Mutations in an antibody Fv modelled against a Nocardiopsaceae DUF4873 domain-containing protein

Target, the DUF4873 domain-containing protein: MSGFDDDEEEYRGEVALTPLGADGEPVAEPVAARCHVAGHFSPLTGDYRWSGRLSASPGVTAAYEDGVRTVLIRTPGGDEGVATLAGPDLWGGHPVSGVGTPPYPVPRIDLGDLLD

Starting Fv: VH: EVQLVESGGGLVQPGGSLRLSCAASGFTFSGFSMNWVRQAPGKGLEWVGEIFTKIVRYTTHYAESVKGRFTISRDDSKNSLYLQMNSLKTEDTAVYYCARFQIRIYTRGGLNDTEGPWGQGTTVTVSS VL: DIVMTQTPLSLSVTPGQPASISCKSSQSLTEGDDAKWLNWVLQKPGQSPQRLIYEISKRDSGVPDRFSGSGSGTDFTLKISRVEAEDVGVYYCMQDRDLPTFGQGTKLEIK

Modelled complex:
């Protein structure tokens, strides 16, 4: 058991991380980061929700200290997701969360099945 | 079936240049960072450098001992990793290995790849 | 750079007896359960290195279950419960948290 719920989609591995400005535009070049995120469709809110953590990186922490609160996360497979970047945790990593498209493939969902 | 094969080693004089190649097969080469590691005769393993993937514009990092003299590149269309060695010194004499350290985990329909292959090595001798 | 220190540097073991190798890092190689950047590599005589254990304790395919890895933070251990003749070689710990670095190696020999 990896510590994530069996009903969740997840990704653990390298990502390209692009810091975004308040207008959603890149403010720096993509950098390598290590990421562990998971998510699920929420029937309560009617959308896909995902969250996890970037491993400790001085570059990510420096961006956060400079005011970066939003990042674009891209996995090597080409999927992208926009996340809110939180401040450092006990180990110096940064929690991330997103609503909508995650940076990893998810199964196609039939809306009728979800509304049941 | 996951394999890495180095080539291009040989004898070269101090100050010379040499280009090593590493051919990858059995995995999606373009999705992983790659490393060069060397081992001088009778000595331990020494990391030489790394190259990341296209999504981070092939960023490279080098050990201080080779920085400015060695250049790592890759050609994802040929599943090949390269090490250009310039201004060679006698202390660069070693067996050179390519290796993949990175793993990848997906669940629910993703393909996990937890292989950590090393090549067989290619020998570089820098001698007058 | 993260410095990796192995002890002992040489180990001579009677077949069938256990062996234990310590690896200490100059910085933490764990972040709870999410990050585990410690690997063990074996180089048998006349062969290229091969990864034995990744993520502290996960055995590579084909590695016998007499090999076990453990540890957290800065302190790590590789144990062989019953040493066999095929286990001879040099064992390296390796971190890939930052620029990869290796321990000095531990040479395992049969008495």

The site comprises several target strands and their adjoining loops. Heavy-chain CDR-H3 follows the acidic target stretch from D7 to E14, with heavy-chain I105 pairing backbone to backbone with target R12. CDR-H2 covers a largely nonpolar patch around target A16 and A32, while the light chain faces target R12, R34, R53 and W91. Numbering is sequential along each chain and follows no antibody scheme. All structures and binding outcomes here are computed, and none comes from an experiment.

The starting Fv is the initial working design. The first variant combines light-chain G32V and D34T. G32 grazes target W91, and D34 lies at the fringe of target R12, H36 and R53. Together, the changes greatly decrease predicted affinity. No reliable complex emerges; valine may strain a turn that needs glycine, or threonine may forfeit attraction to the nearby arginines, but the effects cannot be separated.

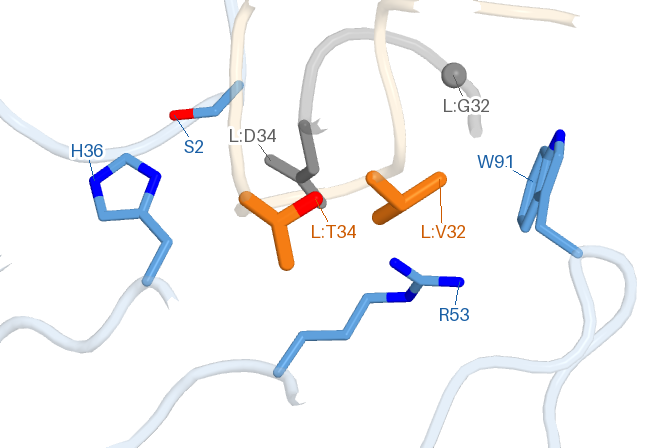
Light-chain G32V and D34T with target S2, H36, R53 and W91, showing old side chains in gray, new ones in orange and target residues in blue. Throughout, dashed lines are the polar contacts of just the one model drawn; the discussion ignores those that don't recur across predictions.

Heavy-chain R108Q replaces an arginine that forms a salt bridge with target E9 and a hydrogen bond to the target D7 backbone. Predicted binding goes down sharply. The variant cannot be placed with confidence, so weaker attraction to this acidic stretch is only a possible cause, and one that may depend on the rest of the interface.

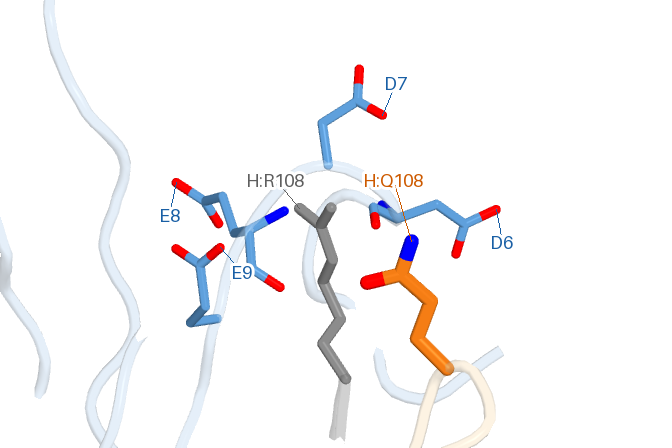
Heavy-chain R108Q, overlaid on the working design's pose, with target D6 to E9.

Light-chain E31S alters a glutamate that contacts target S55 and W91, pairs with target R53 and hydrogen-bonds to the target A56 backbone. The substitution is predicted to reduce affinity severely. Its binding mode is uncertain, but serine is uncharged and probably too short to keep these interactions.

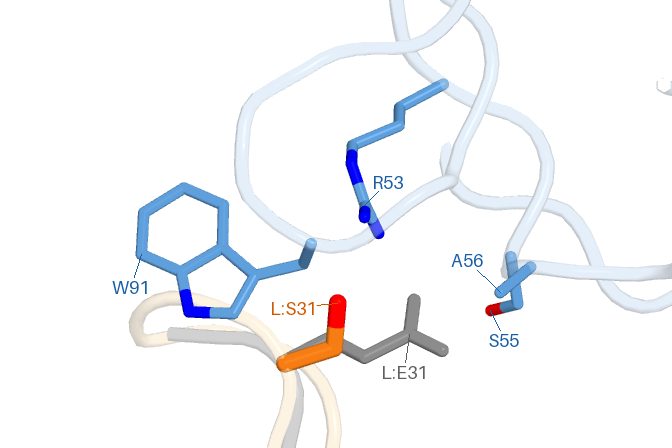
Light-chain E31S, overlaid on the working design's pose, with target R53, S55, A56 and W91.

Heavy-chain Y106F removes the hydroxyl from a ring resting against target Y11 and P105. Compared with the working design, the variant is expected to bind far more weakly. It has no dependable pose, and the tyrosine's packing contacts do not explain so large a loss.

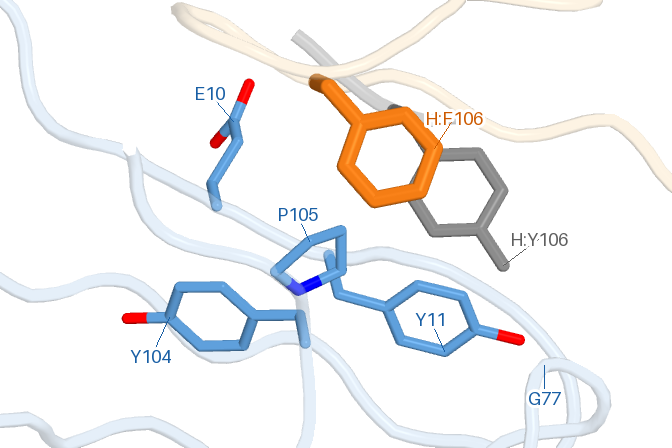
Heavy-chain Y106F with target E10, Y11, Y104 and P105.

Heavy-chain V56Y changes a valine seated against target A16, V31 and A32. With this mutation, computed binding comes out much weaker than for the working design. The new contacts are unresolved, although a tyrosine ring may be too bulky for this patch.

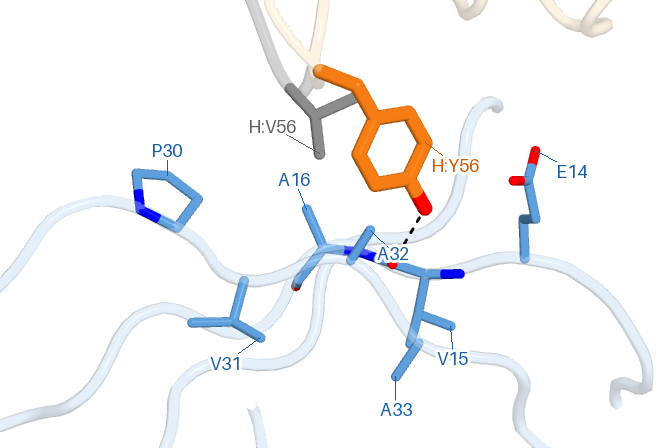
Heavy-chain V56Y with target A16, V31, A32 and their neighbours.

Light-chain W37D puts aspartate in place of a tryptophan lying against target R34 and S55. The change greatly decreases modelled affinity. No trustworthy arrangement results; the loss suggests that aromatic surface is worth more here than a negative charge near the arginine.

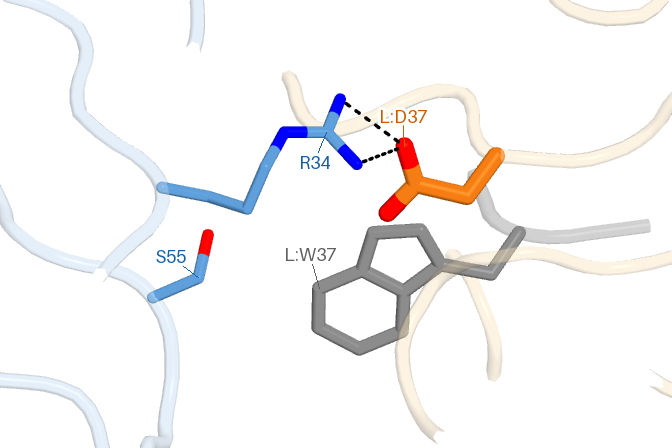
Light-chain W37D with target R34 and S55.

Heavy-chain R104K exchanges an arginine that touches target Y11 and P76. Predicted binding falls steeply, and the variant's placement is unclear. Because the charge is retained, the reach or flat guanidinium group of arginine may be what matters.

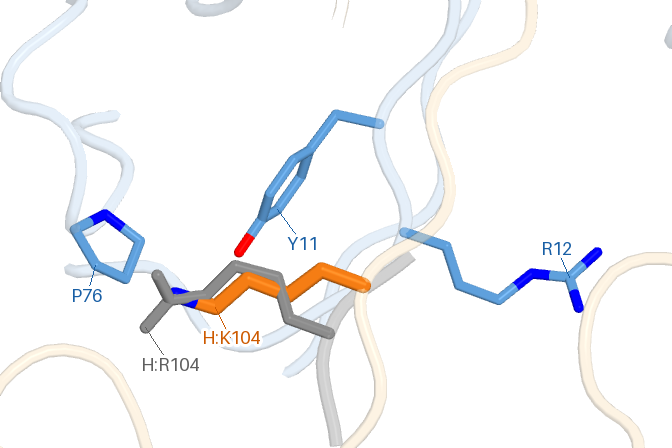
Heavy-chain R104K with target Y11, R12 and P76.

Heavy-chain R57K is paired with light-chain D96I. The arginine forms a salt bridge with target E29, and the aspartate's backbone hydrogen-bonds to target R34. The substitutions strongly reduce predicted affinity and leave the complex ill defined. Lysine may reach its partner less well, or isoleucine may disturb CDR-L3, but neither is tested alone.

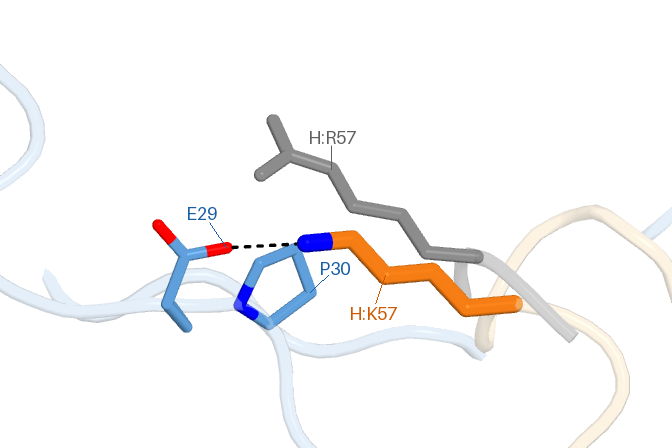
Heavy-chain R57K with target E29 and P30.

Heavy-chain R108K and light-chain G32V alter, respectively, the arginine at target D7 and E9 and the glycine skirting target W91. Relative to the working design, the variant is predicted to bind far more weakly. It offers no reliable contacts to inspect. G32V is common to this variant and the first, which makes it suspect without isolating it.

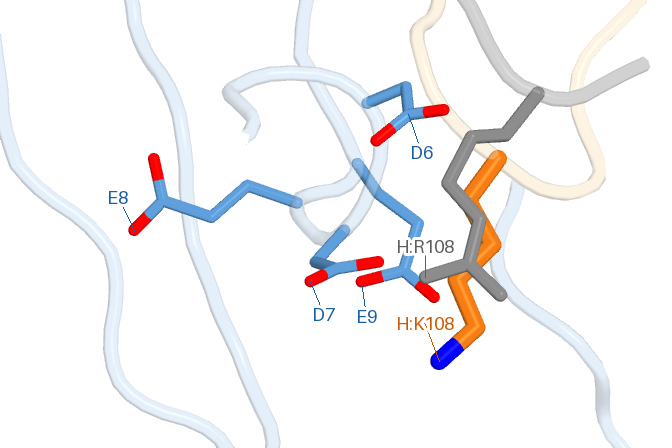
Heavy-chain R108K with target D6 to E9.

Heavy-chain S33D changes a serine in marginal contact with target E14. Modelled binding comes out much weaker than for the working design. The geometry is uncertain, but repulsion between neighbouring carboxylates is a plausible cause.

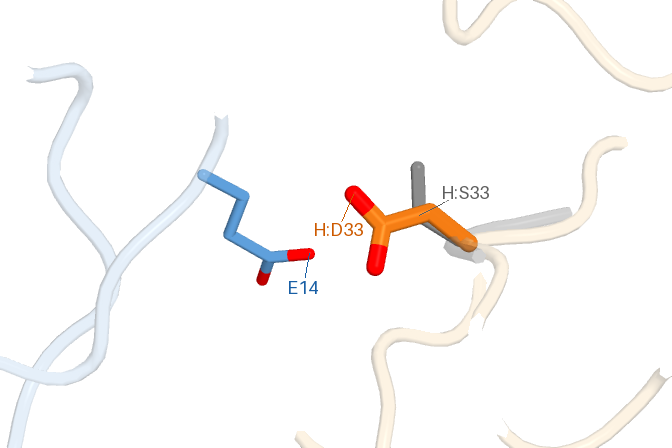
Heavy-chain S33D, overlaid on the working design's pose, with target E14.

Light-chain T30I replaces a threonine that only brushes target W91. The change decreases predicted affinity, though less severely than the preceding mutations. The model settles on no convincing pose, and the faint original contact does not account for the decline.

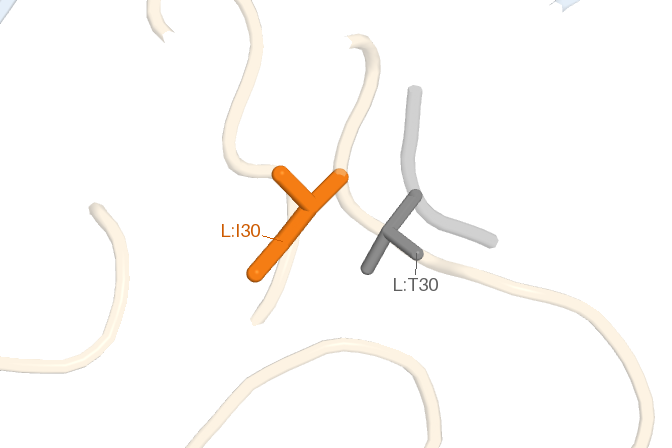
Light-chain T30I, with no target residue near enough to be drawn.

Heavy-chain G31N accompanies light-chain W37Q. The glycine lies just within reach of target E14 and P76, while the tryptophan meets target R34 and S55. Computed binding drops sharply, with no well-defined complex. Loss of the aromatic ring would fit the W37D result, although G31N may also contribute.

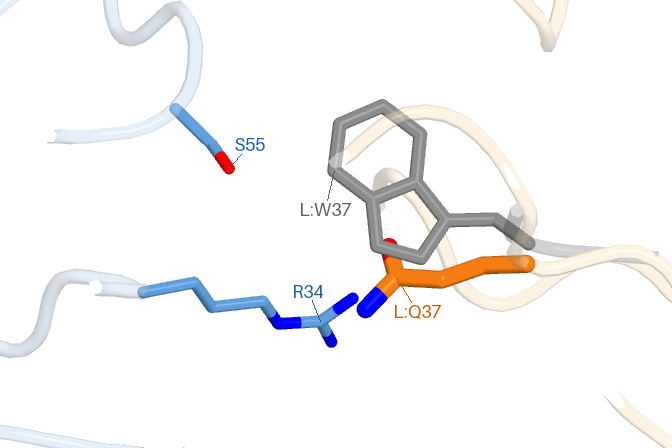
Light-chain W37Q, overlaid on the working design's pose, with target R34 and S55.

Light-chain A35F, made in the still unchanged starting Fv, enlarges an alanine that scarcely reaches target S55. The substitution greatly enhances predicted affinity and enters the working design. Phenylalanine lies across target R34, C35, H36 and S55, and light-chain D34 now rests on target H36. Some packing is lost, between heavy-chain R104 and target Y11, heavy-chain R108 and target E9, and light-chain W37 and target R34. The ring probably more than compensates by covering strand surface that alanine leaves open.

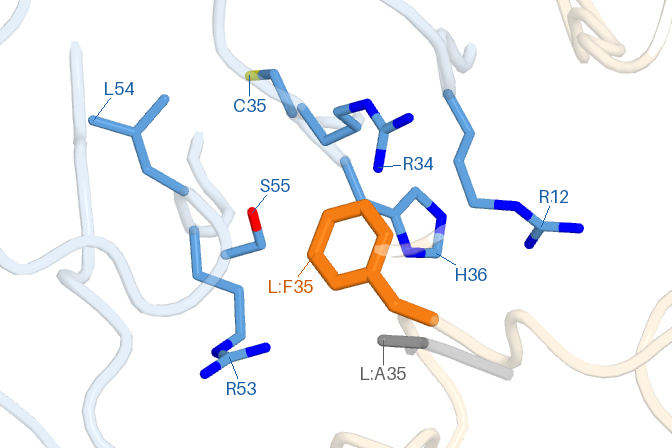
Light-chain A35F with target R34, C35, H36, S55 and nearby residues.

Heavy-chain Q102T and light-chain W37F are introduced together on this background. The glutamine touches and hydrogen-bonds to target E14, and the tryptophan contacts target S55. Against the working design, the variant is predicted to bind more tightly, and both mutations are carried forward. Threonine keeps the interactions with target E14, while phenylalanine meets target R34 instead of S55. Heavy-chain S33 gains hydrogen bonds to target E14 as heavy-chain F52 loses contact with it, and light-chain D96 gains a salt bridge to target R34. The smaller side chains may let neighbouring polar groups settle closer, but neither mutation can be credited separately.

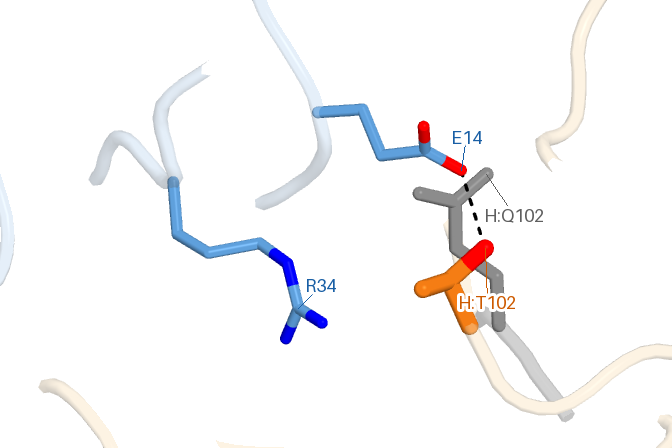
Heavy-chain Q102T with target E14 and R34.

Heavy-chain R108H replaces an arginine that now lies against target D7 and E9 and retains its salt bridge to the latter. Predicted binding comes out about equal to that of the working design, which keeps arginine. Histidine rests on target P105 and P107 instead. Ring packing against these prolines may offset the lost charge pair, although the different background limits comparison with R108Q.

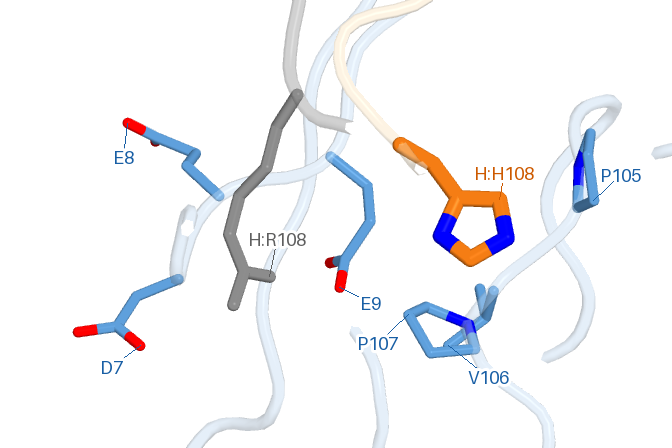
Heavy-chain R108H with target D7, E9, P105 and P107.

Heavy-chain S33N is combined with light-chain R97Y. The serine hydrogen-bonds to target E14 through its backbone and side chain, whereas the arginine only skims target A56 and W91. The changes greatly decrease predicted affinity and are not retained. No credible pose is obtained. Asparagine may fit poorly where serine meets the glutamate, in keeping with S33D, but the tyrosine could also be responsible.

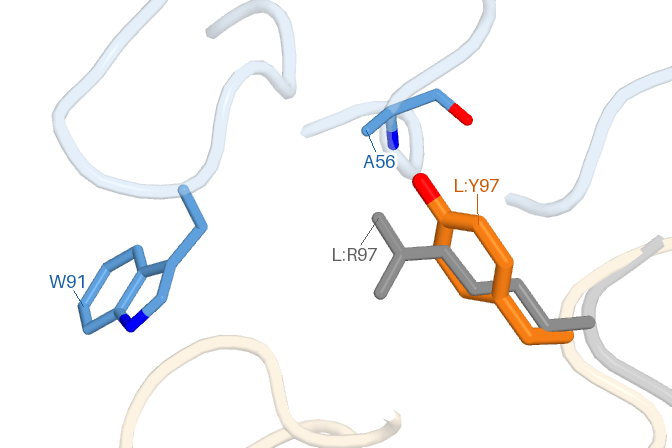
Light-chain R97Y, overlaid on the working design's pose, with target A56 and W91.

Heavy-chain G31E adds a side chain where glycine makes only glancing contact with target E14 and P76. Predicted binding goes up, and the mutation is kept. Glutamate leans against target P76 without forming a salt bridge, so the gain may come from its methylene groups covering the proline ring. Glycine is evidently dispensable here, which points tentatively to light-chain W37Q as the costlier partner of heavy-chain G31N.

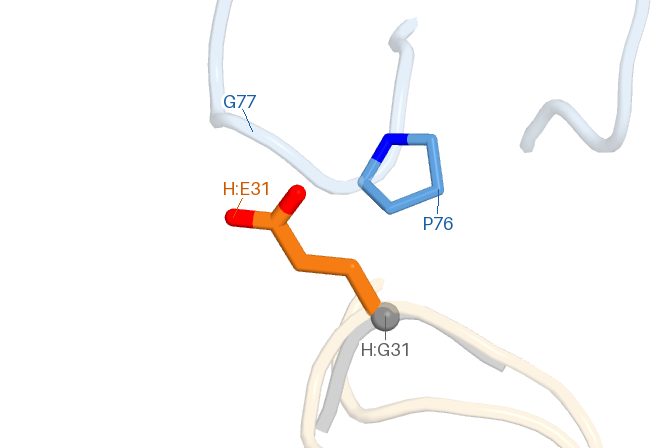
Heavy-chain G31E with target P76 and G77.

The best design of the series carries heavy-chain G31E and Q102T with light-chain A35F and W37F, and is predicted to bind far more strongly than the starting Fv.

Final Fv: VH: EVQLVESGGGLVQPGGSLRLSCAASGFTFSEFSMNWVRQAPGKGLEWVGEIFTKIVRYTTHYAESVKGRFTISRDDSKNSLYLQMNSLKTEDTAVYYCARFTIRIYTRGGLNDTEGPWGQGTTVTVSS VL: DIVMTQTPLSLSVTPGQPASISCKSSQSLTEGDDFKFLNWVLQKPGQSPQRLIYEISKRDSGVPDRFSGSGSGTDFTLKISRVEAEDVGVYYCMQDRDLPTFGQGTKLEIK

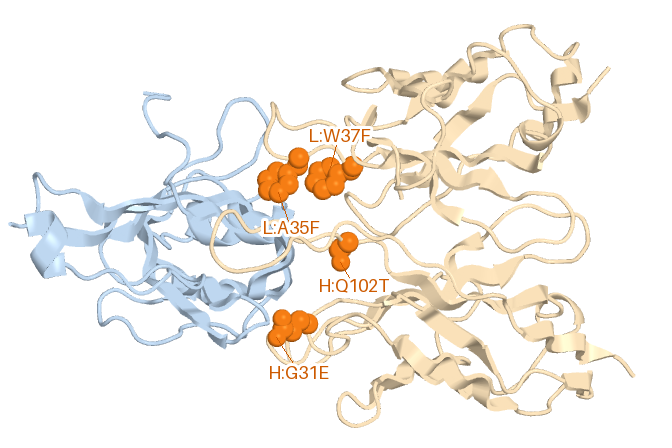
The whole final complex, with the target in pale blue, the binder in pale orange and side chains that differ from the start as orange spheres.

On the light chain, the predictions favor aromatic packing flanked by acidic residues. Light-chain F35, the source of the largest gain, covers the target strand from R34 to H36, and an aromatic ring at light-chain position 37 sits alongside it. Light-chain E31 and D34 pair with target R53, light-chain D96 with target R34, and light-chain E55 with target R12.

On the heavy chain, they favor compact nonpolar residues at positions 55 and 56 against the patch around target A16, and small hydroxyl-bearing residues at positions 33 and 102 to hydrogen-bond with target E14. Heavy-chain E31 supplies packing against target P76, and heavy-chain R57 pairs with target E29. The favored CDR-H3 keeps its backbone pairing with target E10 and R12, and holds heavy-chain R104 and Y106 against target Y11. Heavy-chain position 108 accepts arginine or, in the background tested, histidine.

The predictions disfavor an acid at heavy-chain position 33, a bulky ring at heavy-chain 56, glutamine at heavy-chain 108, isoleucine at light-chain 30, serine at light-chain 31 and loss of the ring at light-chain 37. Even the conservative heavy-chain changes R104K and Y106F are costly in the models. The gains traceable to single mutations come from enlarging small residues next to uncovered target surface.